The target was a LexA family protein from Mediterraneibacter faecis, or possibly a single domain of it. The site spanned a helical face and neighboring loops, and the binder was a 116-residue nanobody. All structures and binding effects here were computed, and none was tested experimentally.

Target sequence: MNEVKEQVYEYLISFISDVGYPPTVREIADHFHISTSTARYYLNDLEKLRLIEMHGVPRGIKVIGYKFVKE

Starting nanobody: QVQLVESGGGLVRTGGSLRLSCAASGSDVSILFAKWYRQAPGLQREWIATIYKTQPIKYASSVEGRFTGSRENEETVYLYLNNLEPEDTAVYYCEVFLIEQRRSYWGQGTQVTVSS

Modelled complex:
């Protein structure tokens, strides 16, 4: 897995666990200091790997199969 | 079956140090990242650190400079608590996010008590 792609995946899960909803593509891009086109490139790769699903709505990124447990 | 074992809590005097550990065991365990929290009696649970696999560790401002996280290996993370004060007294919890299981697991907590 590309190091930046792994970092994006890690960030998605961490963000959701912190705030309860996924980040936007723009928030991902800003976090990594990359363009939204580049962020979408990595997200498309994660989707091809079946690690996420992209839905064409605001905050529409879903992480497949993770359970976010709060105590 | 996954088990998460926290350890390293105890009673220390002001200015003392402790090392907390959080170890996952079971088939195919590999920590993606881990989060440390603490909860003092009557207070809300407070996030204190996130130990990433591939990114710099993040700390809450309340503990930055005094607490240090580290990743021992794919199954174990540590939290070093330095310069402890009575206000650090709490139950400390670890939440680990496991790659193959695609979920998080919580430990039962380890008590840290700092006496004056």
């Amino acid at each position: 897995m590309n190091e930046v792609k792994e970092q994006v995946y890690e960030y998605l899960i961490s963000f959701i666990s912190d705030v309860g909803y996924p980040p936007t593509v723009r928030e991902i891009a800003d976090h990594f200091h990359i363009s939204t086109s580049t962020a979408r490139y990595y997200l498309n790769d994660l989707e091809k790997l079946r690690l996420i699903e992209m839905h064409g709505v605001p905050r529409g990124i879903k992480v497949i199969g993770y359970k976010f447990v709060k105590e | 079956q996954v088990q998460l074992v926290e350890s390293g809590g105890g009673l220390v005097r002001t200015g003392g140090s402790l090392r907390l550990s959080c170890a996952a065991s079971g088939s195919d365990v590999s920590i993606l990242f881990a989060k440390w929290y603490r909860q003092a009696p009557g207070l809300q649970r407070e996030w204190i650190a996130t130990i990433y696999k591939t990114q710099p560790i993040k700390y809450a401002s309340s503990v930055e400079g005094r607490f240090t996280g580290s990743r021992e290996n794919e199954e174990t993370v540590y939290l070093y608590l330095n310069n402890l004060e009575p206000e650090d007294t709490a139950v400390y919890y670890c939440e680990v996010f496991l790659i193959e299981q695609r979920r998080s697991y919580w430990g039962q907590g380890t008590q840290v008590t700092v006496s004056s």

Numbering runs sequentially along each chain rather than by an antibody scheme. Initially, the nanobody's first two binding loops, CDR1 and CDR2, met the target's helical stretch from Glu6 to Asp18, while CDR3 reached toward target Tyr66 and Lys67. Each mutant was made from the parent, the best design so far, and its edits were kept only if it replaced that parent.

## Mutant 1: L32E

Leu32, in CDR1, only grazed target Tyr9, Glu10 and Ile13. The predicted effect of L32E on binding was strongly detrimental. No reliable pose emerged, but placing a negative charge beside target Glu10 may have caused repulsion.

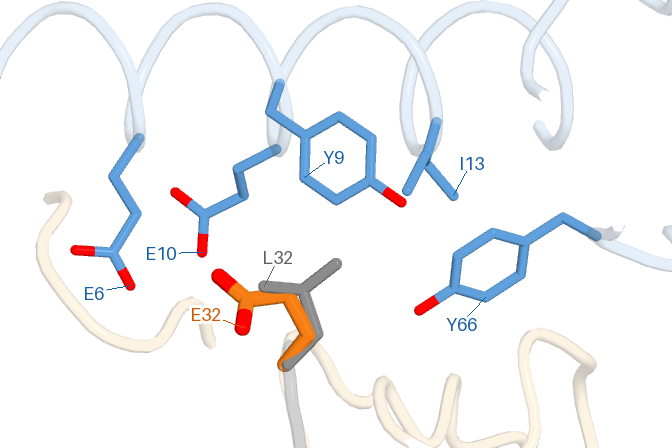
L32E laid onto the parent's pose, with the old side chain gray, the new one orange and target residues, including Tyr9, Glu10 and Ile13, blue. Only one of the repeated predictions is pictured each time, with dashes for its possible hydrogen bonds; the description keeps to bonds found in a majority of the models.

## Mutant 2: T54S and F97I

CDR2's Thr54 rested against target Glu6 and hydrogen-bonded to Gln7 and Glu10, while CDR3's Phe97 covered target Ile13 and Ser17. Predicted affinity decreased relative to the parent. The mutant's placement was uncertain. Both edits trimmed nonpolar surface, and either could have been responsible.

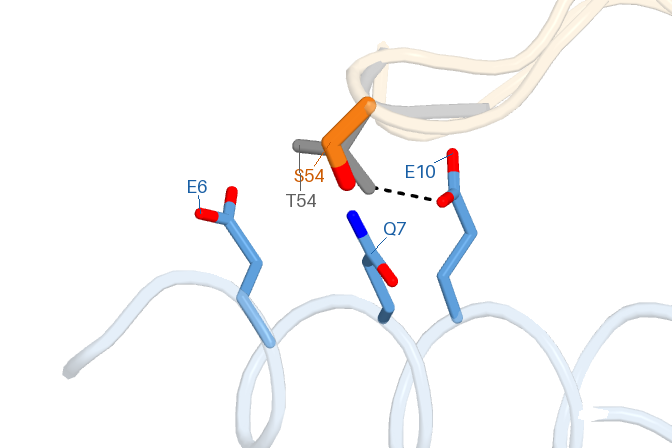
T54S beside target Glu6, Gln7 and Glu10.

## Mutant 3: Y52T

Tyr52, in CDR2, lay against target Glu10 and Ser14 and hydrogen-bonded to the serine. The binder bearing Y52T was predicted to underperform the parent. Its contacts could not be assigned, but threonine, despite keeping a hydroxyl, probably could not replace the broad packing surface of a ring.

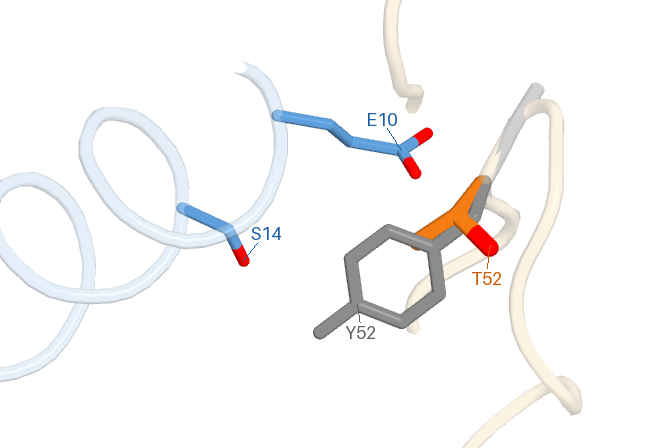
Y52T with target Glu10 and Ser14.

## Mutant 4: T50V

Thr50, also in CDR2, had no consistent contact with the target. By the model's reckoning, the T50V mutant was a weaker binder than the parent. It gave no dependable pose, and contacts did not explain why exchanging a hydroxyl for a methyl mattered.

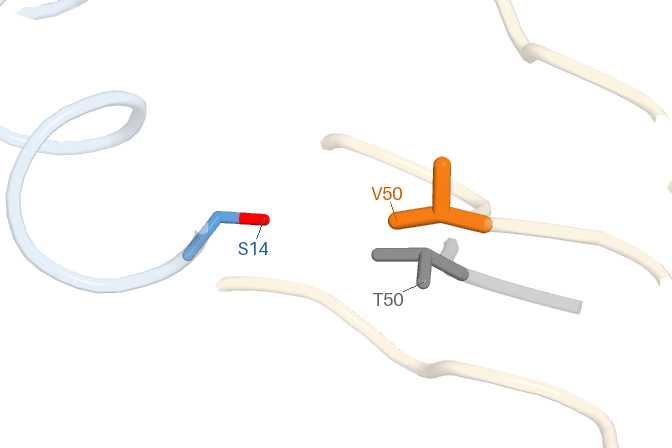
T50V with target Ser14.

## Mutant 5: F97M, I99A and R102Q

In CDR3, Phe97 touched target Ile13 and Ser17, while Ile99 had no regular partner. Arg102 leaned on target Tyr66 and hydrogen-bonded to the backbones of Ile64 and Lys67. Modeled recognition of the target was far poorer than in the parent. No clear binding mode appeared. Losing the ring or the arginine could have loosened the loop's hold.

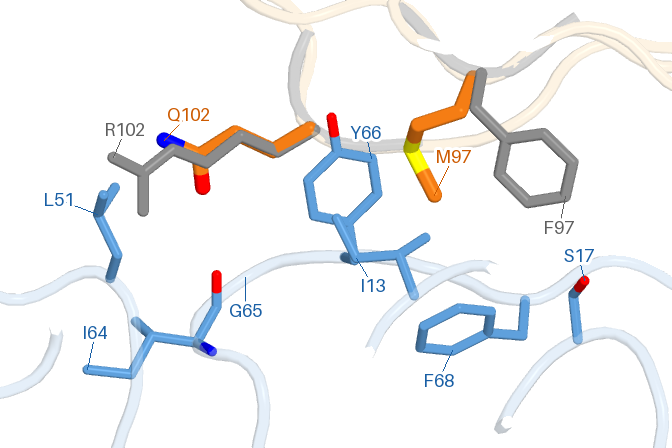
R102Q and F97M laid onto the parent's pose, near target Ile13, Ser17, Ile64 and Tyr66.

## Mutant 6: R102S

This edit changed only Arg102, which lay along the target loop from Ile64 to Lys67. The computed effect on binding was detrimental. The pose was unresolved, though serine was plausibly too short to reproduce arginine's packing and its bond to the target's Ile64 backbone.

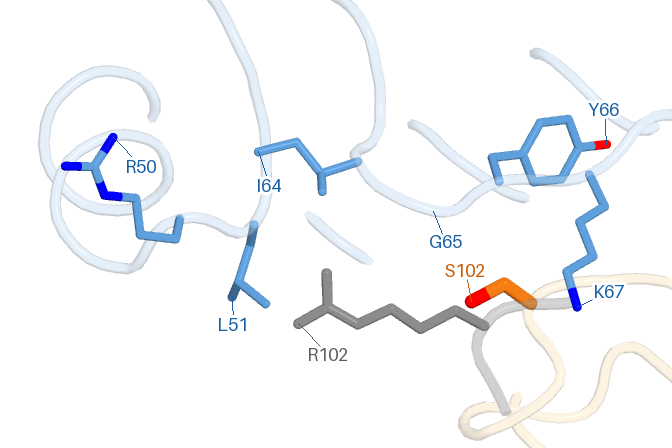
R102S beside target Ile64, Gly65, Tyr66 and Lys67.

## Mutant 7: F33N, L98E and R102D

CDR1's Phe33 sat on target Glu10, Ile13 and Ser14. In CDR3, Leu98 brushed target Tyr66 and Arg102 held the surrounding loop. Predicted affinity fell far below the parent's. The complex could not be modeled confidently. Making two hydrophobic residues polar while reversing a charge probably disrupted several contacts together.

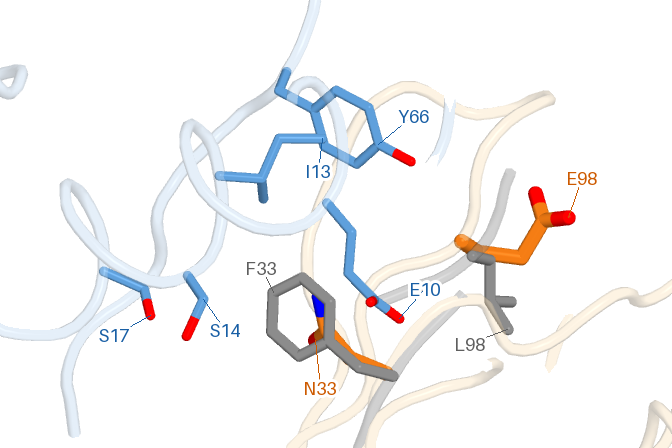
F33N and L98E laid onto the parent's pose, with target Glu10, Ile13, Ser14 and Tyr66.

## Mutant 8: T54D and R102H

Binder Thr54 nestled among target Glu6, Gln7 and Glu10, and binder Arg102 lay against target Tyr66. The binder bearing both edits was predicted to underperform the parent by a wide margin. Its position remained uncertain. Aspartate near two glutamates may have been repelled, although the arginine's loss could also have contributed.

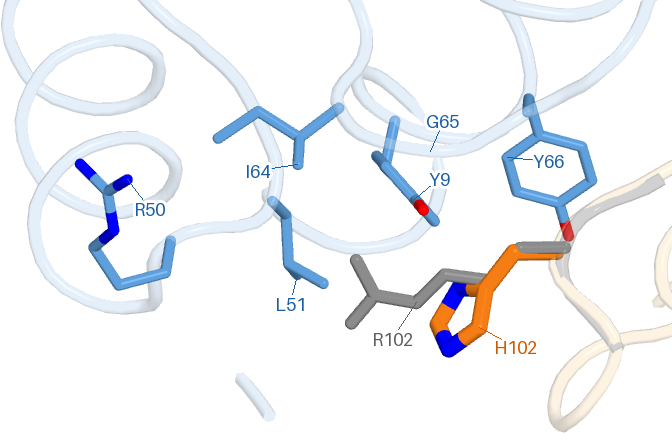
R102H laid onto the parent's pose, near target Leu51, Ile64 and Tyr66.

## Mutant 9: Y52L, R102L and R103K

Binder Tyr52 contacted target Glu10 and Ser14. In CDR3, Arg102 bonded to the backbone of target Lys67, and Arg103 sat against that lysine despite their like charges. By the model's reckoning, this mutant bound more weakly than the parent. With no trustworthy pose, the lost ring and Arg102 side chain were only plausible suspects.

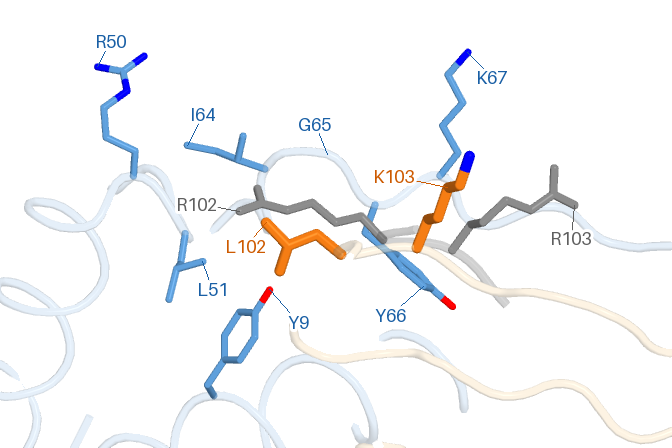
R102L and R103K with target Ile64, Tyr66 and Lys67.

## Mutant 10: Q55L

Gln55, in CDR2, hydrogen-bonded to target Glu10, His31 and the backbone of Gln7. In the Q55L mutant, predicted recognition of the target improved, making it the new parent.

Leucine packed against target Gln7, Glu10, Tyr11 and Phe32 and made a backbone hydrogen bond to Glu10. Binder Leu32 also settled onto target Ile13. The partly aromatic patch apparently suited a nonpolar side chain, perhaps because glutamine's hydrogen bonds offered little advantage over those it could make with water.

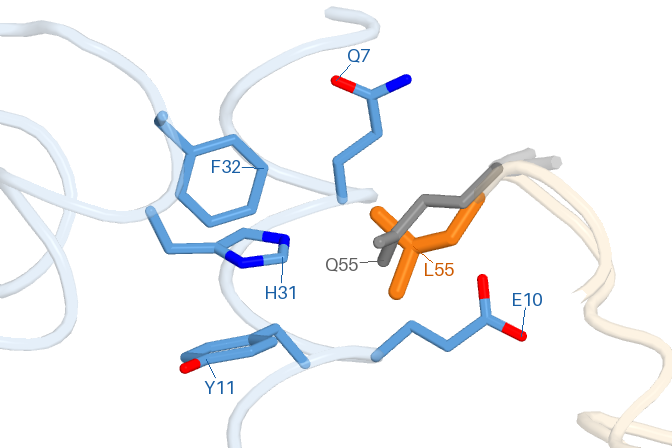
Q55L among target Gln7, Glu10, Tyr11, His31 and Phe32.

## Mutant 11: F33D, E95R and R103Y

Binder Phe33 now covered target Ile13, Ser14 and Ser17. In CDR3, Glu95 had no stable contact and Arg103 skimmed target Lys67. The predicted effect of these edits on binding was severely detrimental.

Asp33 scarcely reached the two serines, Arg95 only brushed target Val69, and Tyr103 found no lasting partner. Binder Tyr52 lost its bond to target Ser14, and binder Leu55 let go of target Glu10. Replacing a packed ring with a charge was one likely cause.

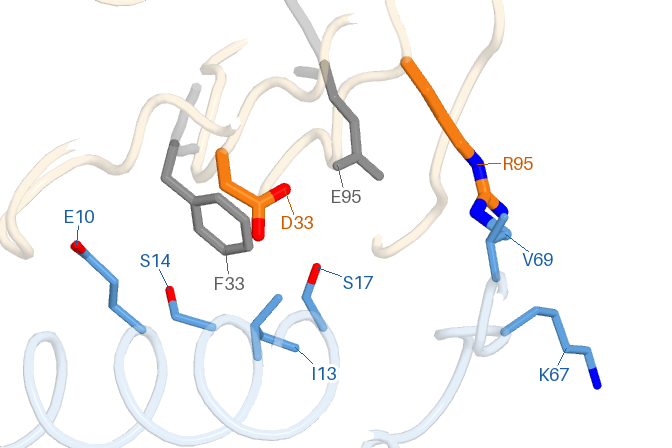
F33D and E95R with target Ile13, Ser14, Ser17 and Val69.

## Mutant 12: K53H and R102F

CDR2's Lys53 bonded through its backbone to target Glu10, while binder Arg102 touched target Gly65 and paired backbones with Lys67. Computed affinity decreased relative to the parent.

His53 kept the backbone bond, and Phe102 packed against target Ile13, Val63, Gly65 and Tyr66. However, the pairing with Lys67 disappeared, as did binder Tyr52's bond to target Ser14 and framework Trp106's contact with target Glu71. Those losses may have outweighed the added packing.

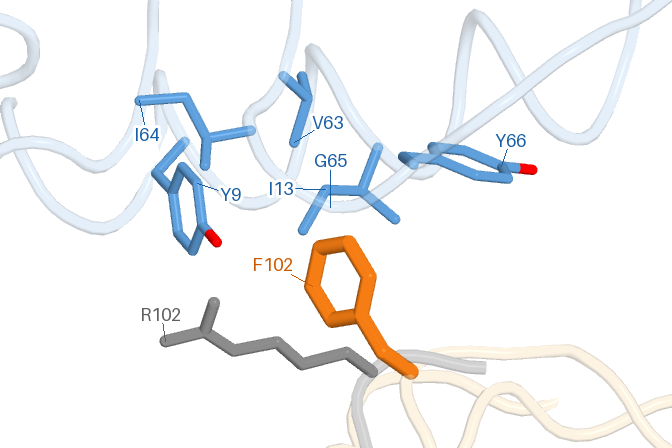
R102F with target Ile13, Val63, Gly65 and Tyr66.

## Mutant 13: Y52F and K53R

Binder Tyr52 lay on target Glu10 and Ser14, hydrogen-bonding to the latter, and its neighbor Lys53 held Glu10 through its backbone. The binder bearing both edits was predicted to outperform the parent, and replaced it.

Phe52 retained the packing without the hydroxyl, and Arg53 retained the backbone bond. Binder Lys35 and Leu98 gained hydrogen bonds to target Ser17 and Tyr66, respectively, although binder Arg103 approached the like charge of target Lys67. Neither edit could be credited alone, but the ring at 52 seemed to matter more than its hydroxyl.

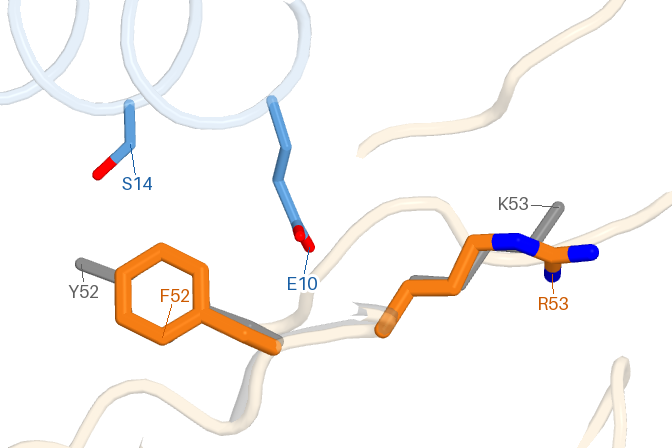
Y52F and K53R beside target Glu10 and Ser14.

## Mutant 14: R53Y and R103P

Binder Arg53 made a backbone bond to target Glu10, and binder Arg103 rested on target Lys67. By the model's reckoning, this mutant was a much weaker binder than the parent. It had no convincing pose. Proline may have distorted CDR3, or removing a positive charge near the acidic helix may have hurt.

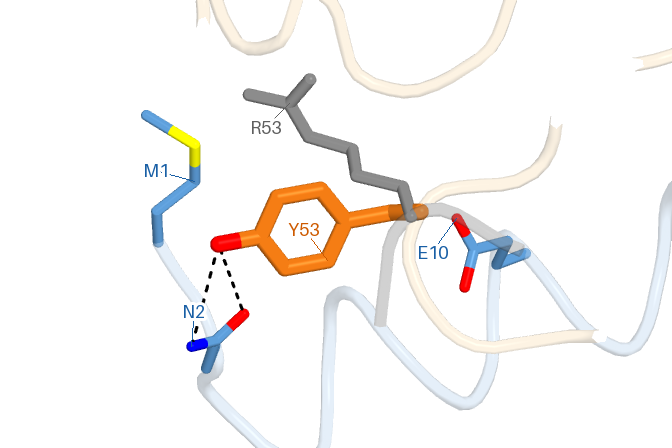
R53Y with target Met1, Asn2 and Glu10.

## Mutant 15: D28I, V29A and T54S

CDR1's Asp28 and Val29 had no persistent target contacts, while binder Thr54 hydrogen-bonded to target Gln7 and Glu10. Modeled recognition improved over the parent, and all three edits were carried forward.

Ile28 and Ala29 still lacked steady partners, and Ser54 kept the Glu10 bonds while resting on Gln7. The pose shifted: binder Phe33 left target Ser14 for Tyr66, and binder Leu32 left target Ile13. CDR1's Lys35 traded its bond to the target's Ser17 backbone for one to Tyr66 and a salt bridge with Glu71. This rearrangement may explain the gain, but which edit drove it was unclear.

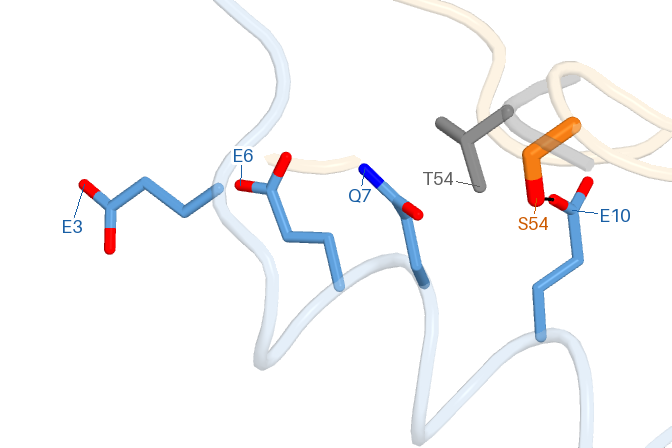
T54S with target Glu3, Glu6, Gln7 and Glu10.

## Mutant 16: F33T, L55V and E95D

In the shifted pose, binder Phe33 touched target Ile13 and Tyr66, binder Leu55 met target Glu10, and binder Glu95 hydrogen-bonded to that same tyrosine. The predicted effect of the edits on binding was strongly detrimental. No pose was well defined, but all three replacements were shorter and may have failed to reach their partners.

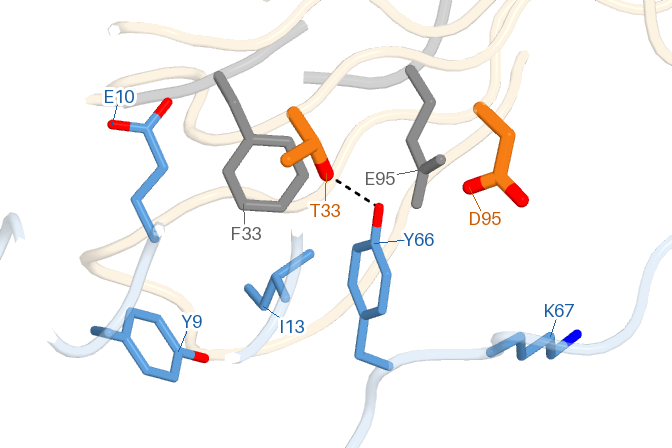
F33T and E95D with target Glu10, Ile13 and Tyr66.

## Mutant 17: F97M and I99Y

In CDR3, Phe97 now lay against target Tyr9 and Leu51, and Ile99 against target Glu6. Predicted affinity dropped sharply relative to the parent.

The nanobody moved, putting Met97 on target Ile13, Tyr66 and Phe68, while Tyr99 merely grazed target Tyr9 and Tyr66. Binder Leu32 and Phe33 regained helix contacts, but Phe33 left target Tyr66, and binder Lys35 lost its links to target Tyr66 and Glu71. The original pair probably helped support the parent's arrangement.

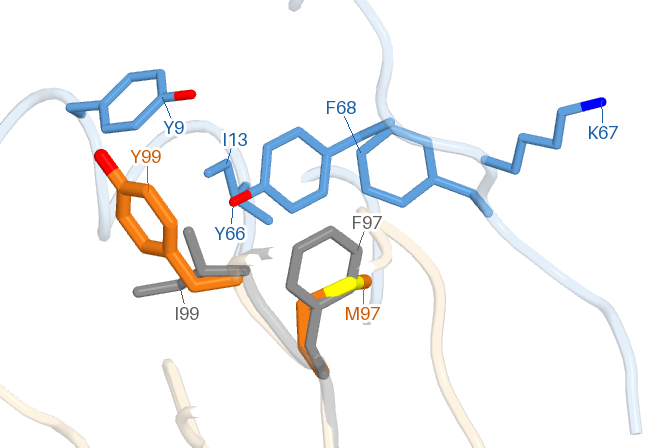
F97M and I99Y, with the parent laid onto the new pose, near target Tyr9, Ile13, Tyr66 and Phe68.

## Mutant 18: F52R, S54K and S104Y

In CDR2, Phe52 covered target Glu10 and Ser14, and Ser54 bonded to that glutamate. CDR3's Ser104 touched target Tyr66. The binder bearing these edits was predicted to fall far short of the parent. Its contacts were indeterminate. Added positive charge near Glu10 apparently could not offset losing the ring or enlarging two small residues.

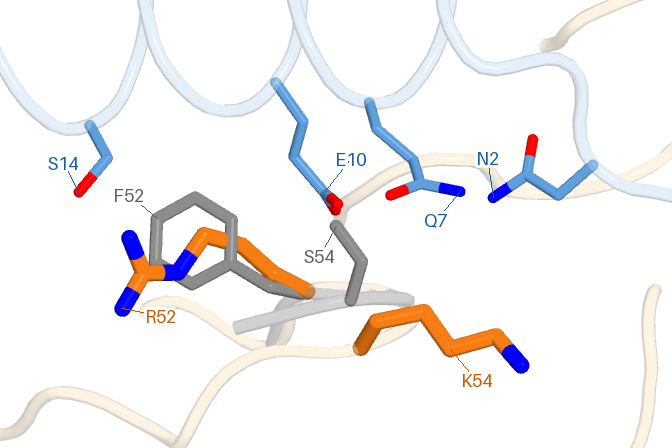
S54K and F52R laid onto the parent's pose, near target Gln7, Glu10 and Ser14.

## Mutant 19: L32Y and E95Q

Binder Leu32 rested on target Glu10, while binder Glu95 both touched and hydrogen-bonded to target Tyr66. By the model's reckoning, this mutant bound far more weakly than the parent.

In an altered pose, Tyr32 spread over target Tyr9, Glu10 and Ile13, and Gln95 had no steady partner. Binder Phe33 and Lys35 lost target Tyr66, and the lysine's salt bridge moved from target Glu71 to Asp18. Extra helix contacts seemingly did not compensate for releasing the loop.

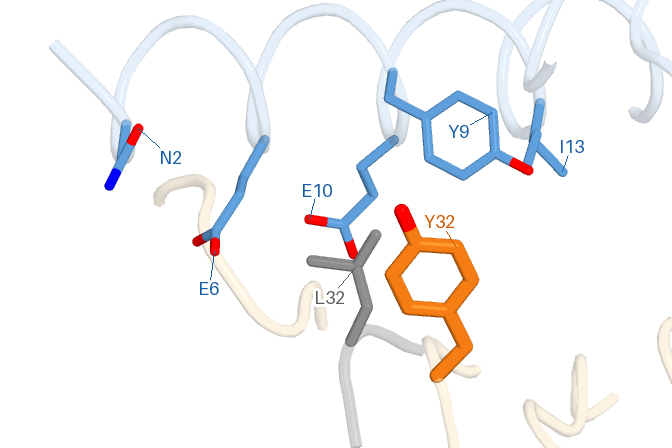
L32Y with target Glu6, Tyr9, Glu10 and Ile13.

## What the predictions favored

The best design was mutant 15, carrying D28I, V29A, Y52F, K53R, T54S and Q55L. It was predicted to bind far better than the starting nanobody, with a confidently modeled interface.

Final sequence: QVQLVESGGGLVRTGGSLRLSCAASGSIASILFAKWYRQAPGLQREWIATIFRSLPIKYASSVEGRFTGSRENEETVYLYLNNLEPEDTAVYYCEVFLIEQRRSYWGQGTQVTVSS

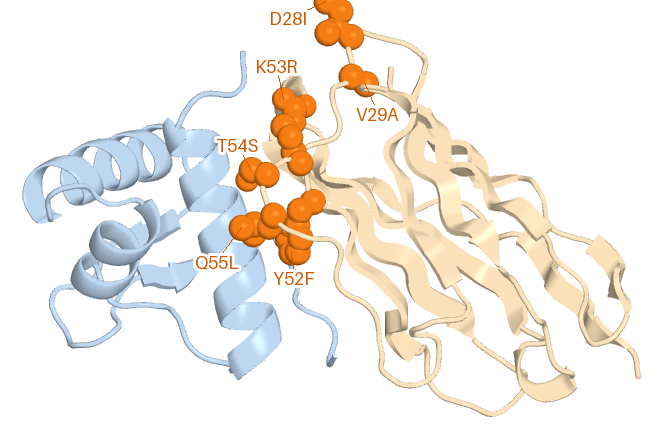
The final complex, with the target pale blue, the binder pale orange and side chains that differ from the start as orange spheres.

On the helix, the predictions favored a CDR2 gathered around target Glu10: an aromatic ring at binder position 52, backbone hydrogen bonds from 53 and 54, a small hydroxyl-bearing residue at 54, and leucine over glutamine at 55.

Target Tyr66 formed a second hub, surrounded by the binder's aromatic Phe33, hydrogen-bonding Lys35 and Glu95, and small Ser104. Binder Lys35 and Lys58 supplied positive charge to target Glu71, with Lys58 also reaching target Asp18. CDR3's aromatic Phe97 and long Arg102 met target Leu51, while framework Tyr37 and Trp47 covered target Val69 and Glu71.

Single edits argued against glutamate at binder position 32, valine at 50, threonine at 52 and serine at 102. Combined edits suggested, less decisively, avoiding small polar residues at 33, charges at 54 and replacements for Glu95 or Phe97. Overall, the predictions favored holding the helix and the Tyr66 loop together over adding packing at one at the expense of the other.